Side-chain swaps in a nanobody against a phage head-tail connector protein

The target is the phage gp6-like head-tail connector protein from Burkholderiales.

Target sequence: MTTLQQAKDHLRVDGDDEDTLIGSMIDAATQAALDYLNLDAIPDPVPAPVEAAILLQVGDLYANREAGGDKQYFTNETYRRLLDPYREMGV

Starting nanobody, numbered sequentially rather than by an antibody scheme: QVQLVESGGGLVQPGGSLRLSCAASGFTIRDAIMYWVRQAPGKGPEWLSHMYAGSGETKYTDSVKGRFTISRDNAKNTLYLQMNSLKPDDTAVYYCVALPAGPRGELYWGQGTQVTVSS

Computed backbone of the complex, before any changes:
């Protein structure tokens, strides 16, 4: 799945000081993707667009880590286009 | 300004080979996840292969594994897809896609290059 090192490489973070924070962002982004997909688990092997969507979300969370407000960011069109083919529609 | 320009597509017979190129500008491809994605008429996009930033670890979808090889030349800032043993089902527009590193990442797409595999 998305690893801590994959996320750190994407974020251009070298040190370990933020590992716990980045790990929680990965967890949050993964859960957000599962909720959007209406799935219990990320498909294995992980589809490339699903992985890209998770990394985009981690990037957004990281960029706004000092914003102060706890606001839900808009799910951008790129995120939806990456995930929509993998959604399991209930109705 | 990020730009991705694909080239190397064309008409080829089944069993033939092609090498696609993607010239990147506005970012350093070593610092991006680089993807090849194809779209056949009337079908959704198929994500074929990608190369991770830095290490250059590669992944392939099953339909092309063993036939296609992704590579990059960091000095030329260019991504490649070597396509061997081409089949009619490989006919599609092939796109280079980039996810550059950085917390405000965005996906960038090239205009695509047509590959047609036909007798």

All structures here are modeled, so every effect on binding is a prediction, not a measurement.

1. With Y35I+P103M+R104W, predicted affinity falls sharply from that of the starting nanobody, the first reference. There, Y35 in CDR1 rests on target A48, while in CDR3 P103 meets target A63 and R104 only grazes it. The variant cannot be placed reliably on the target, and no single swap can be blamed.

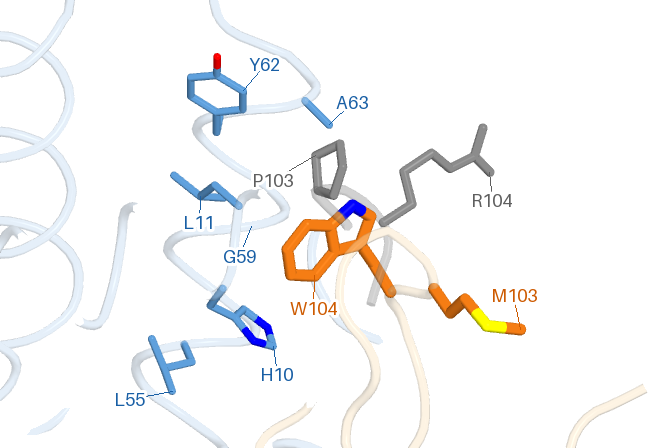
R104W and P103M near target H10, L11, Y62 and A63, with old side chains gray, new ones orange and target residues blue. Throughout, dashed lines are the polar contacts of just the one model drawn; the text follows the consensus of the predictions, so the two can differ.

2. G102P, in CDR3, gives a better predicted binder and becomes the reference. The glycine's backbone hydrogen-bonds to that of target H10. Proline instead lies against target H10, L11 and G59, and its backbone bonds to target R12. Binder D31 also reaches target R12 and binder E57 bonds to target Q6, although Y35, L99 and A101 of the binder lose some packing. The ring probably supplies nonpolar surface while stiffening the loop.

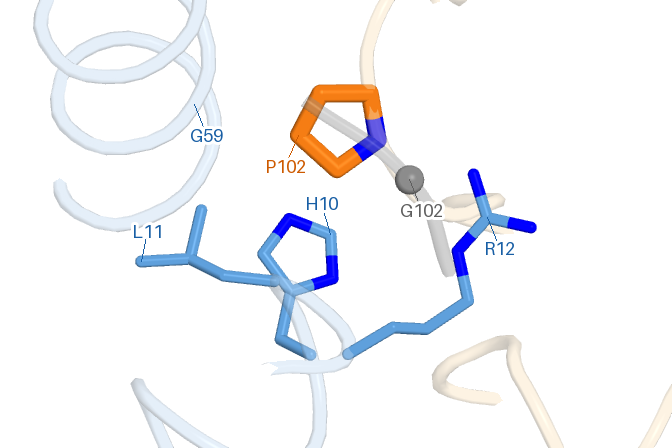
G102P with target H10, L11, R12 and G59.

3. Y52P, in CDR2, makes a much poorer predicted binder. The tyrosine lies against Q6 and E51, both on target helices, and hydrogen-bonds to E51. With proline, no dependable complex emerges. Proline has neither the reach nor the hydroxyl for these contacts, and it may also distort the loop.

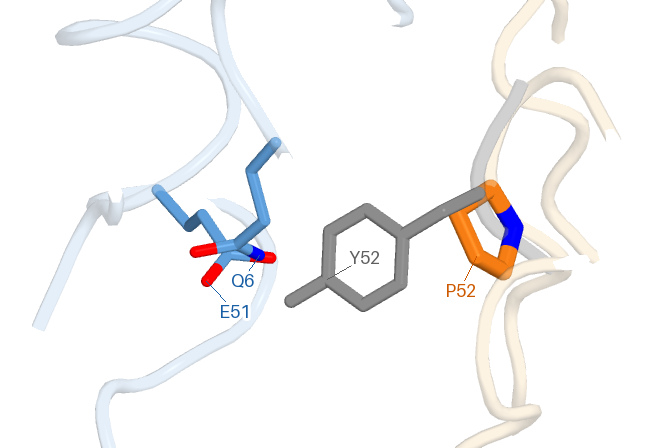
Y52P with target Q6 and E51.

4. Predicted affinity rises with A101G, which is carried forward alongside G102P. The CDR3 alanine touches target R12, whereas glycine only brushes H10 and R12. The gains lie nearby: the backbone of binder P100 bonds to target R12 and binder L99 regains target A52, though P102 gives up its packing against target H10. A flexible residue beside the rigid proline may let the loop settle more favorably.

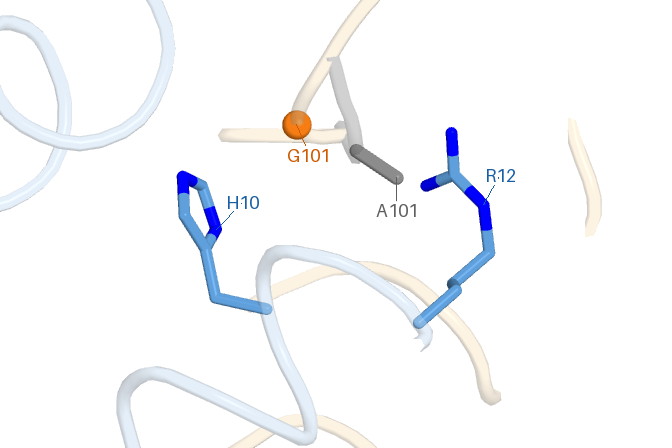
A101G with target H10 and R12.

5. E106I, in CDR3, lowers predicted affinity. The glutamate hydrogen-bonds to target T78, which an isoleucine side chain cannot do, and the replacement merely skims target L56 and Y73. Binder L107 also loses T78, and binder P100 its bond to target R12. This position seems to need a polar partner for the threonine.

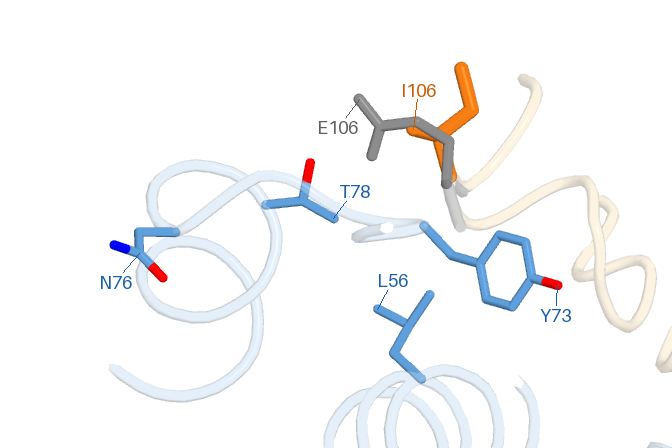
E106I with target L56, Y73, N76 and T78.

6. Predicted affinity falls steeply with Y35L. In the current reference the tyrosine sits against target A48, which leucine hardly reaches. Binder H50 takes up that contact, but the bonds from binder P100 to target R12 and from binder E106 to target T78 disappear. The long aromatic side chain may brace the wider interface as well as cover the small alanine.

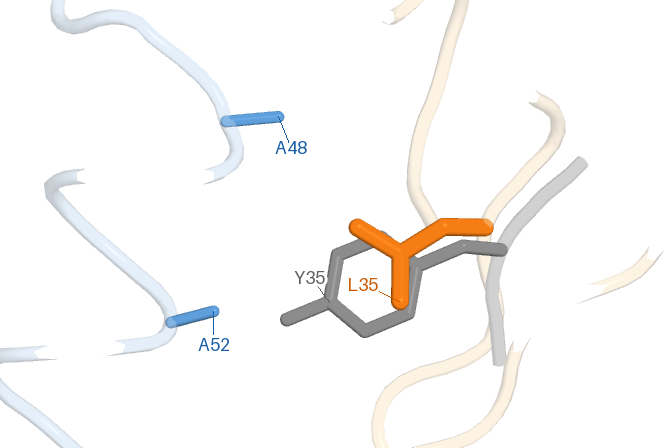
Y35L with target A48 and A52.

7. The P103G design is a poorer predicted binder. Neither residue touches much, with proline grazing target R12 and glycine target A63. However, binder L99 loses target A52, and the backbone of binder P102 loses its bond to target R12. P103 therefore seems to matter by shaping CDR3 for its neighbors.

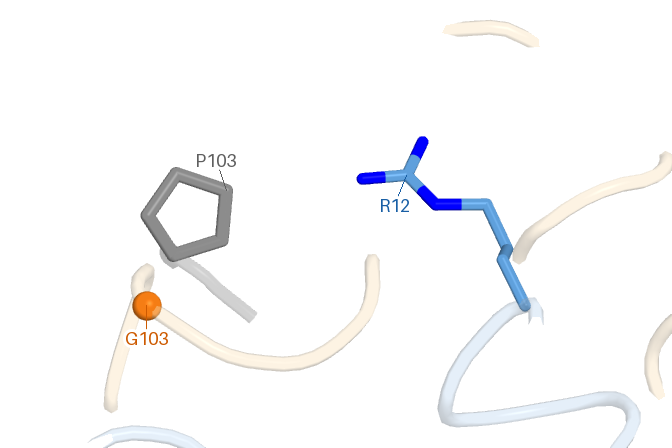
P103G with target R12.

8. Combining Y35L+Y52I+P103Y brings a large fall in predicted affinity. The binder gives up the tyrosines that meet target A48, Q6 and E51, along with a CDR3 proline, and its position on the target becomes uncertain. Y35L is very costly alone, so this says little about the other swaps.

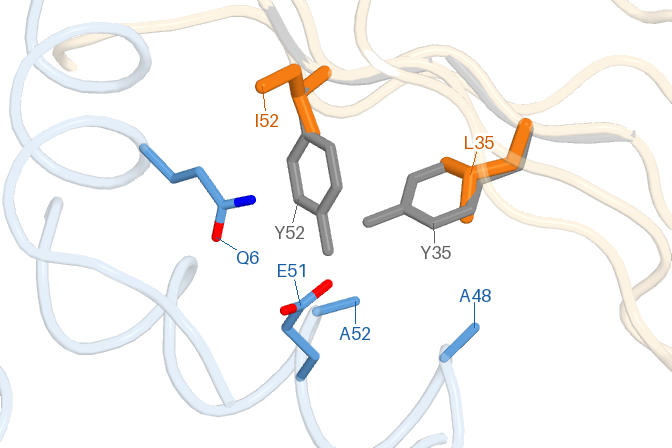
Y52I and Y35L, laid onto the reference pose, with target Q6, A48, E51 and A52.

9. S55G+L99M+G105Y yields a poorer predicted binder. Binder position 55, in CDR2, stays at the fringe of target D9. In CDR3, methionine keeps the leucine's contacts with target H10 and A52 and adds L55 and L56, while the new tyrosine lies against target H10, L11 and G59. Meanwhile binder P102 loses G59, and binder E106 its bond to target T78. The tyrosine may compete for the surface P102 uses, though the swaps cannot be separated. Extra nonpolar contact evidently does not guarantee a gain.

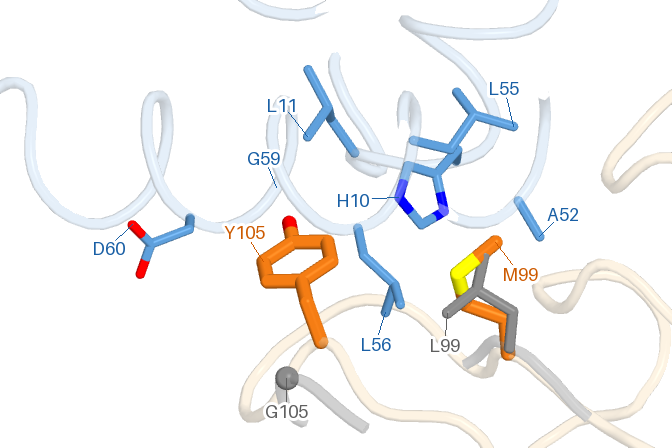
L99M and G105Y with target H10, L11, A52, L55, L56 and G59.

10. Predicted affinity falls with P103T. Threonine makes no lasting contact with the target. The backbone of binder G105 gains a bond to target N76, but the losses match those with glycine: binder L99 leaves target A52, and binder P102 no longer bonds to target R12. Such different replacements having the same effect supports a structural role for the proline.

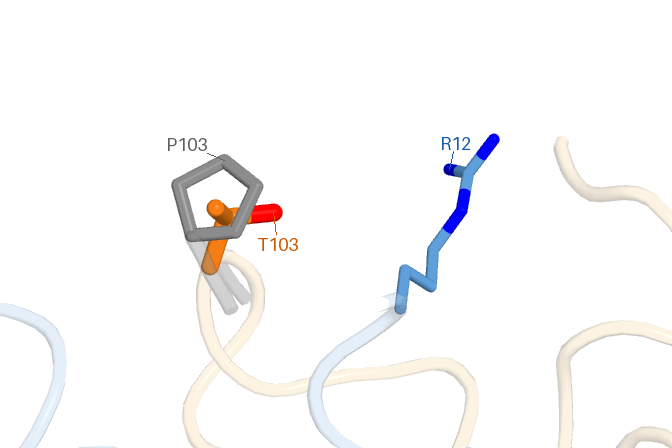
P103T with target R12.

11. Y52A+E57Y+P102Y is a far poorer predicted binder. The tyrosine at binder position 102 engages extensively, lying against target L11, Y62 and A63 and hydrogen-bonding to H10, R12 and K71. In CDR2, however, neither new residue holds the target, so the bonds to target E51 and Q6 vanish, as does the contact of binder A53 with target D9. The CDR2 losses plausibly outweigh any CDR3 gain, but P102Y is not tested alone.

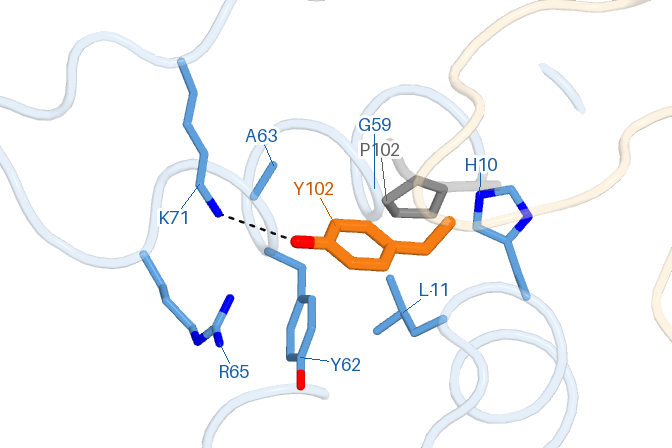
P102Y with target H10, L11, Y62, A63 and K71.

12. Under G54L+L99G+E106D, predicted affinity drops heavily. The swaps add bulk in CDR2 near target D9, remove the CDR3 side chain that meets target H10 and A52, and shorten the acid that bonds to target T78. The model finds no trustworthy arrangement, so contacts cannot show which change matters.

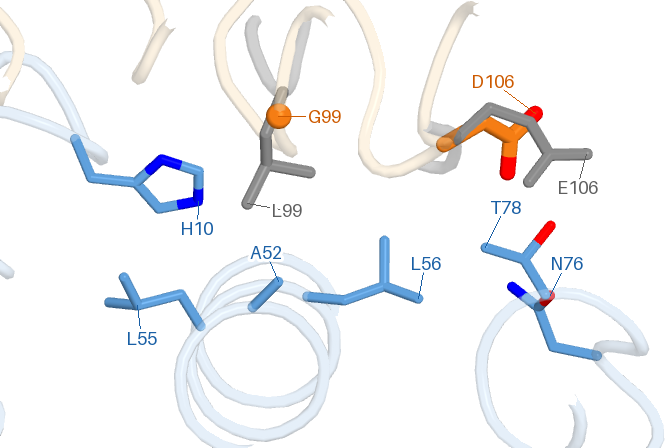
E106D and L99G, laid onto the reference pose, with target H10, A52, N76 and T78.

13. I33V+L99N+E106D raises predicted affinity, and all three swaps enter the reference. In CDR1, valine fits against target H10 and L55, which isoleucine only brushes. Asparagine keeps the leucine's contact with target H10 and adds a hydrogen bond to it, while aspartate preserves the bond to target T78. Binder D31 and A53 also engage H10, and binder Y35 meets target A52, although binder P100 loses its bond to target R12. Smaller side chains may let the loops close around the histidine, but the credit belongs to the set. The result also suggests that E106D alone does not explain design 12.

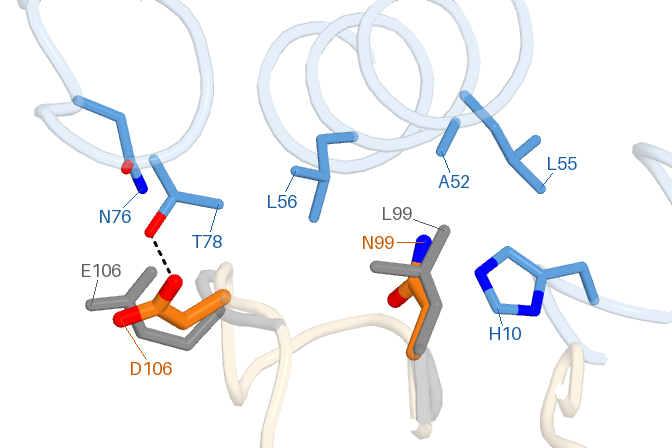
L99N and E106D with target H10, A52, N76 and T78.

14. Predicted affinity falls a long way with Y35M+Y52P+G101A, and the binding mode is left unresolved. The binder loses the tyrosines facing target A52, Q6 and E51, and regains a methyl group near target H10. Y52P is severely damaging by itself in design 3 and could suffice here.

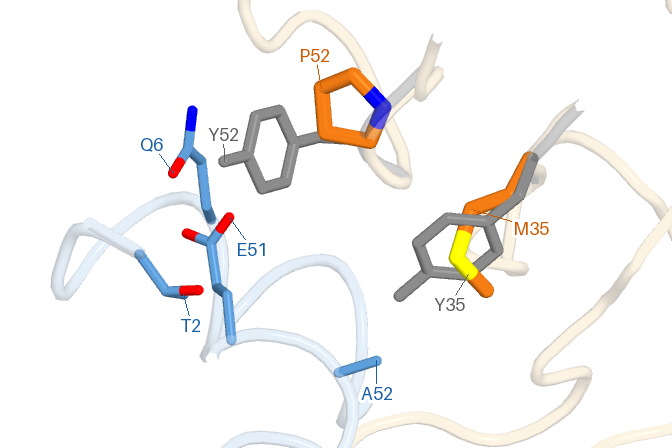
Y52P and Y35M, laid onto the reference pose, with target Q6, E51 and A52.

15. G105D leaves predicted affinity about the same, and the reference keeps glycine. That CDR3 glycine lightly touches target L56 and N76. The aspartate bonds to N76 through its backbone, and its side chain finds no evident partner, which may explain why the added charge matters so little.

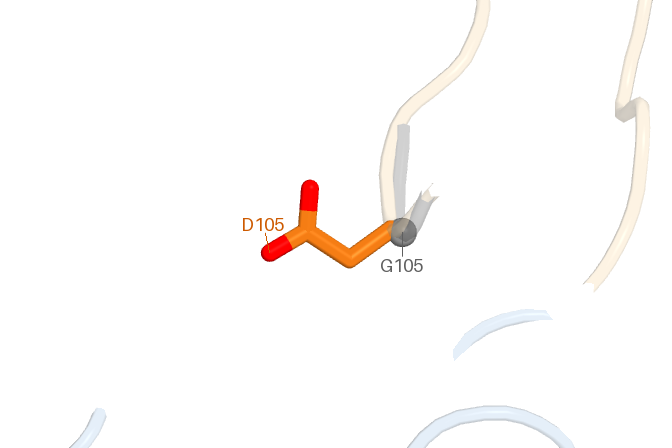
G105D, with no target residue close enough to be drawn.

16. V33I+Y52W+A53T produces a much poorer predicted binder. Isoleucine keeps target H10 but loses L55. Tryptophan spreads over target T2, Q6 and L55 and bonds to the Q6 backbone, but abandons E51. Threonine only skims target D9 and H10, where alanine fits closely. Binder P100 regains its bond to target R12, while binder D31 loses its bond to target H10 and binder Y35 leaves target A52. Each swap adds bulk, so crowding is a plausible shared cause.

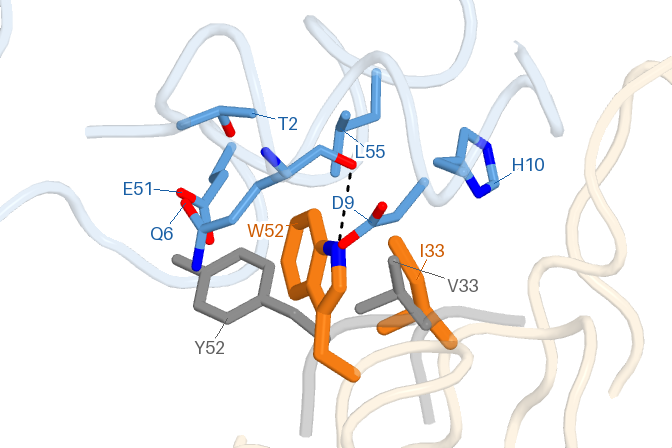
Y52W and V33I with target T2, Q6, H10, E51 and L55.

The best overall is design 13, which carries I33V+L99N+A101G+G102P+E106D. It is a far better predicted binder than the starting nanobody, and its interface is modeled with confidence.

Final sequence: QVQLVESGGGLVQPGGSLRLSCAASGFTIRDAVMYWVRQAPGKGPEWLSHMYAGSGETKYTDSVKGRFTISRDNAKNTLYLQMNSLKPDDTAVYYCVANPGPPRGDLYWGQGTQVTVSS

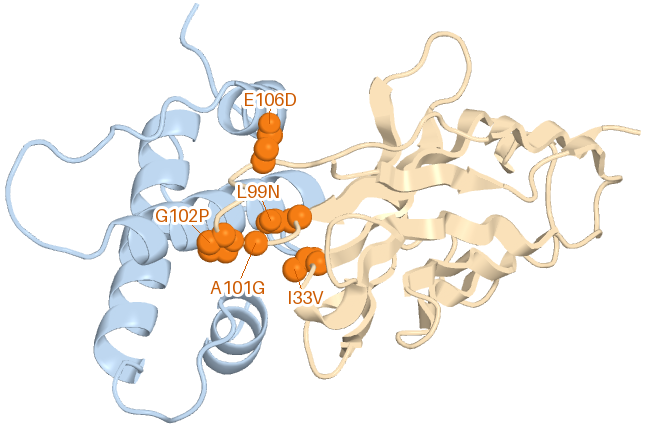
The whole final complex, with the target pale blue, the binder pale orange and side chains that differ from the start as orange spheres.

The predictions favor a binder that surrounds target H10 with compact residues: V33 and A53 for close packing, and N99 and the D31 backbone for hydrogen bonds. Near target L11, R12 and G59, they favor a glycine followed by two prolines at binder positions 101 to 103, with P102 making contact and P103 apparently holding the shape. Tyrosine is preferred at binder position 35, facing target A48 or A52, and at position 52, bonding to target E51, while binder E57 bonds to target Q6. An acidic residue at binder position 106 suits target T78. Framework W47 covers target A48, P49 and L82, and binder L107 covers target L56, T78 and L82, though neither is varied here.

The predictions argue against replacing either tyrosine or P103, and against a nonpolar residue at binder position 106. More tentatively, since the evidence comes from combined swaps, they disfavor added bulk around target H10 and new contacts won at the expense of the bonds to target E51, Q6 and T78.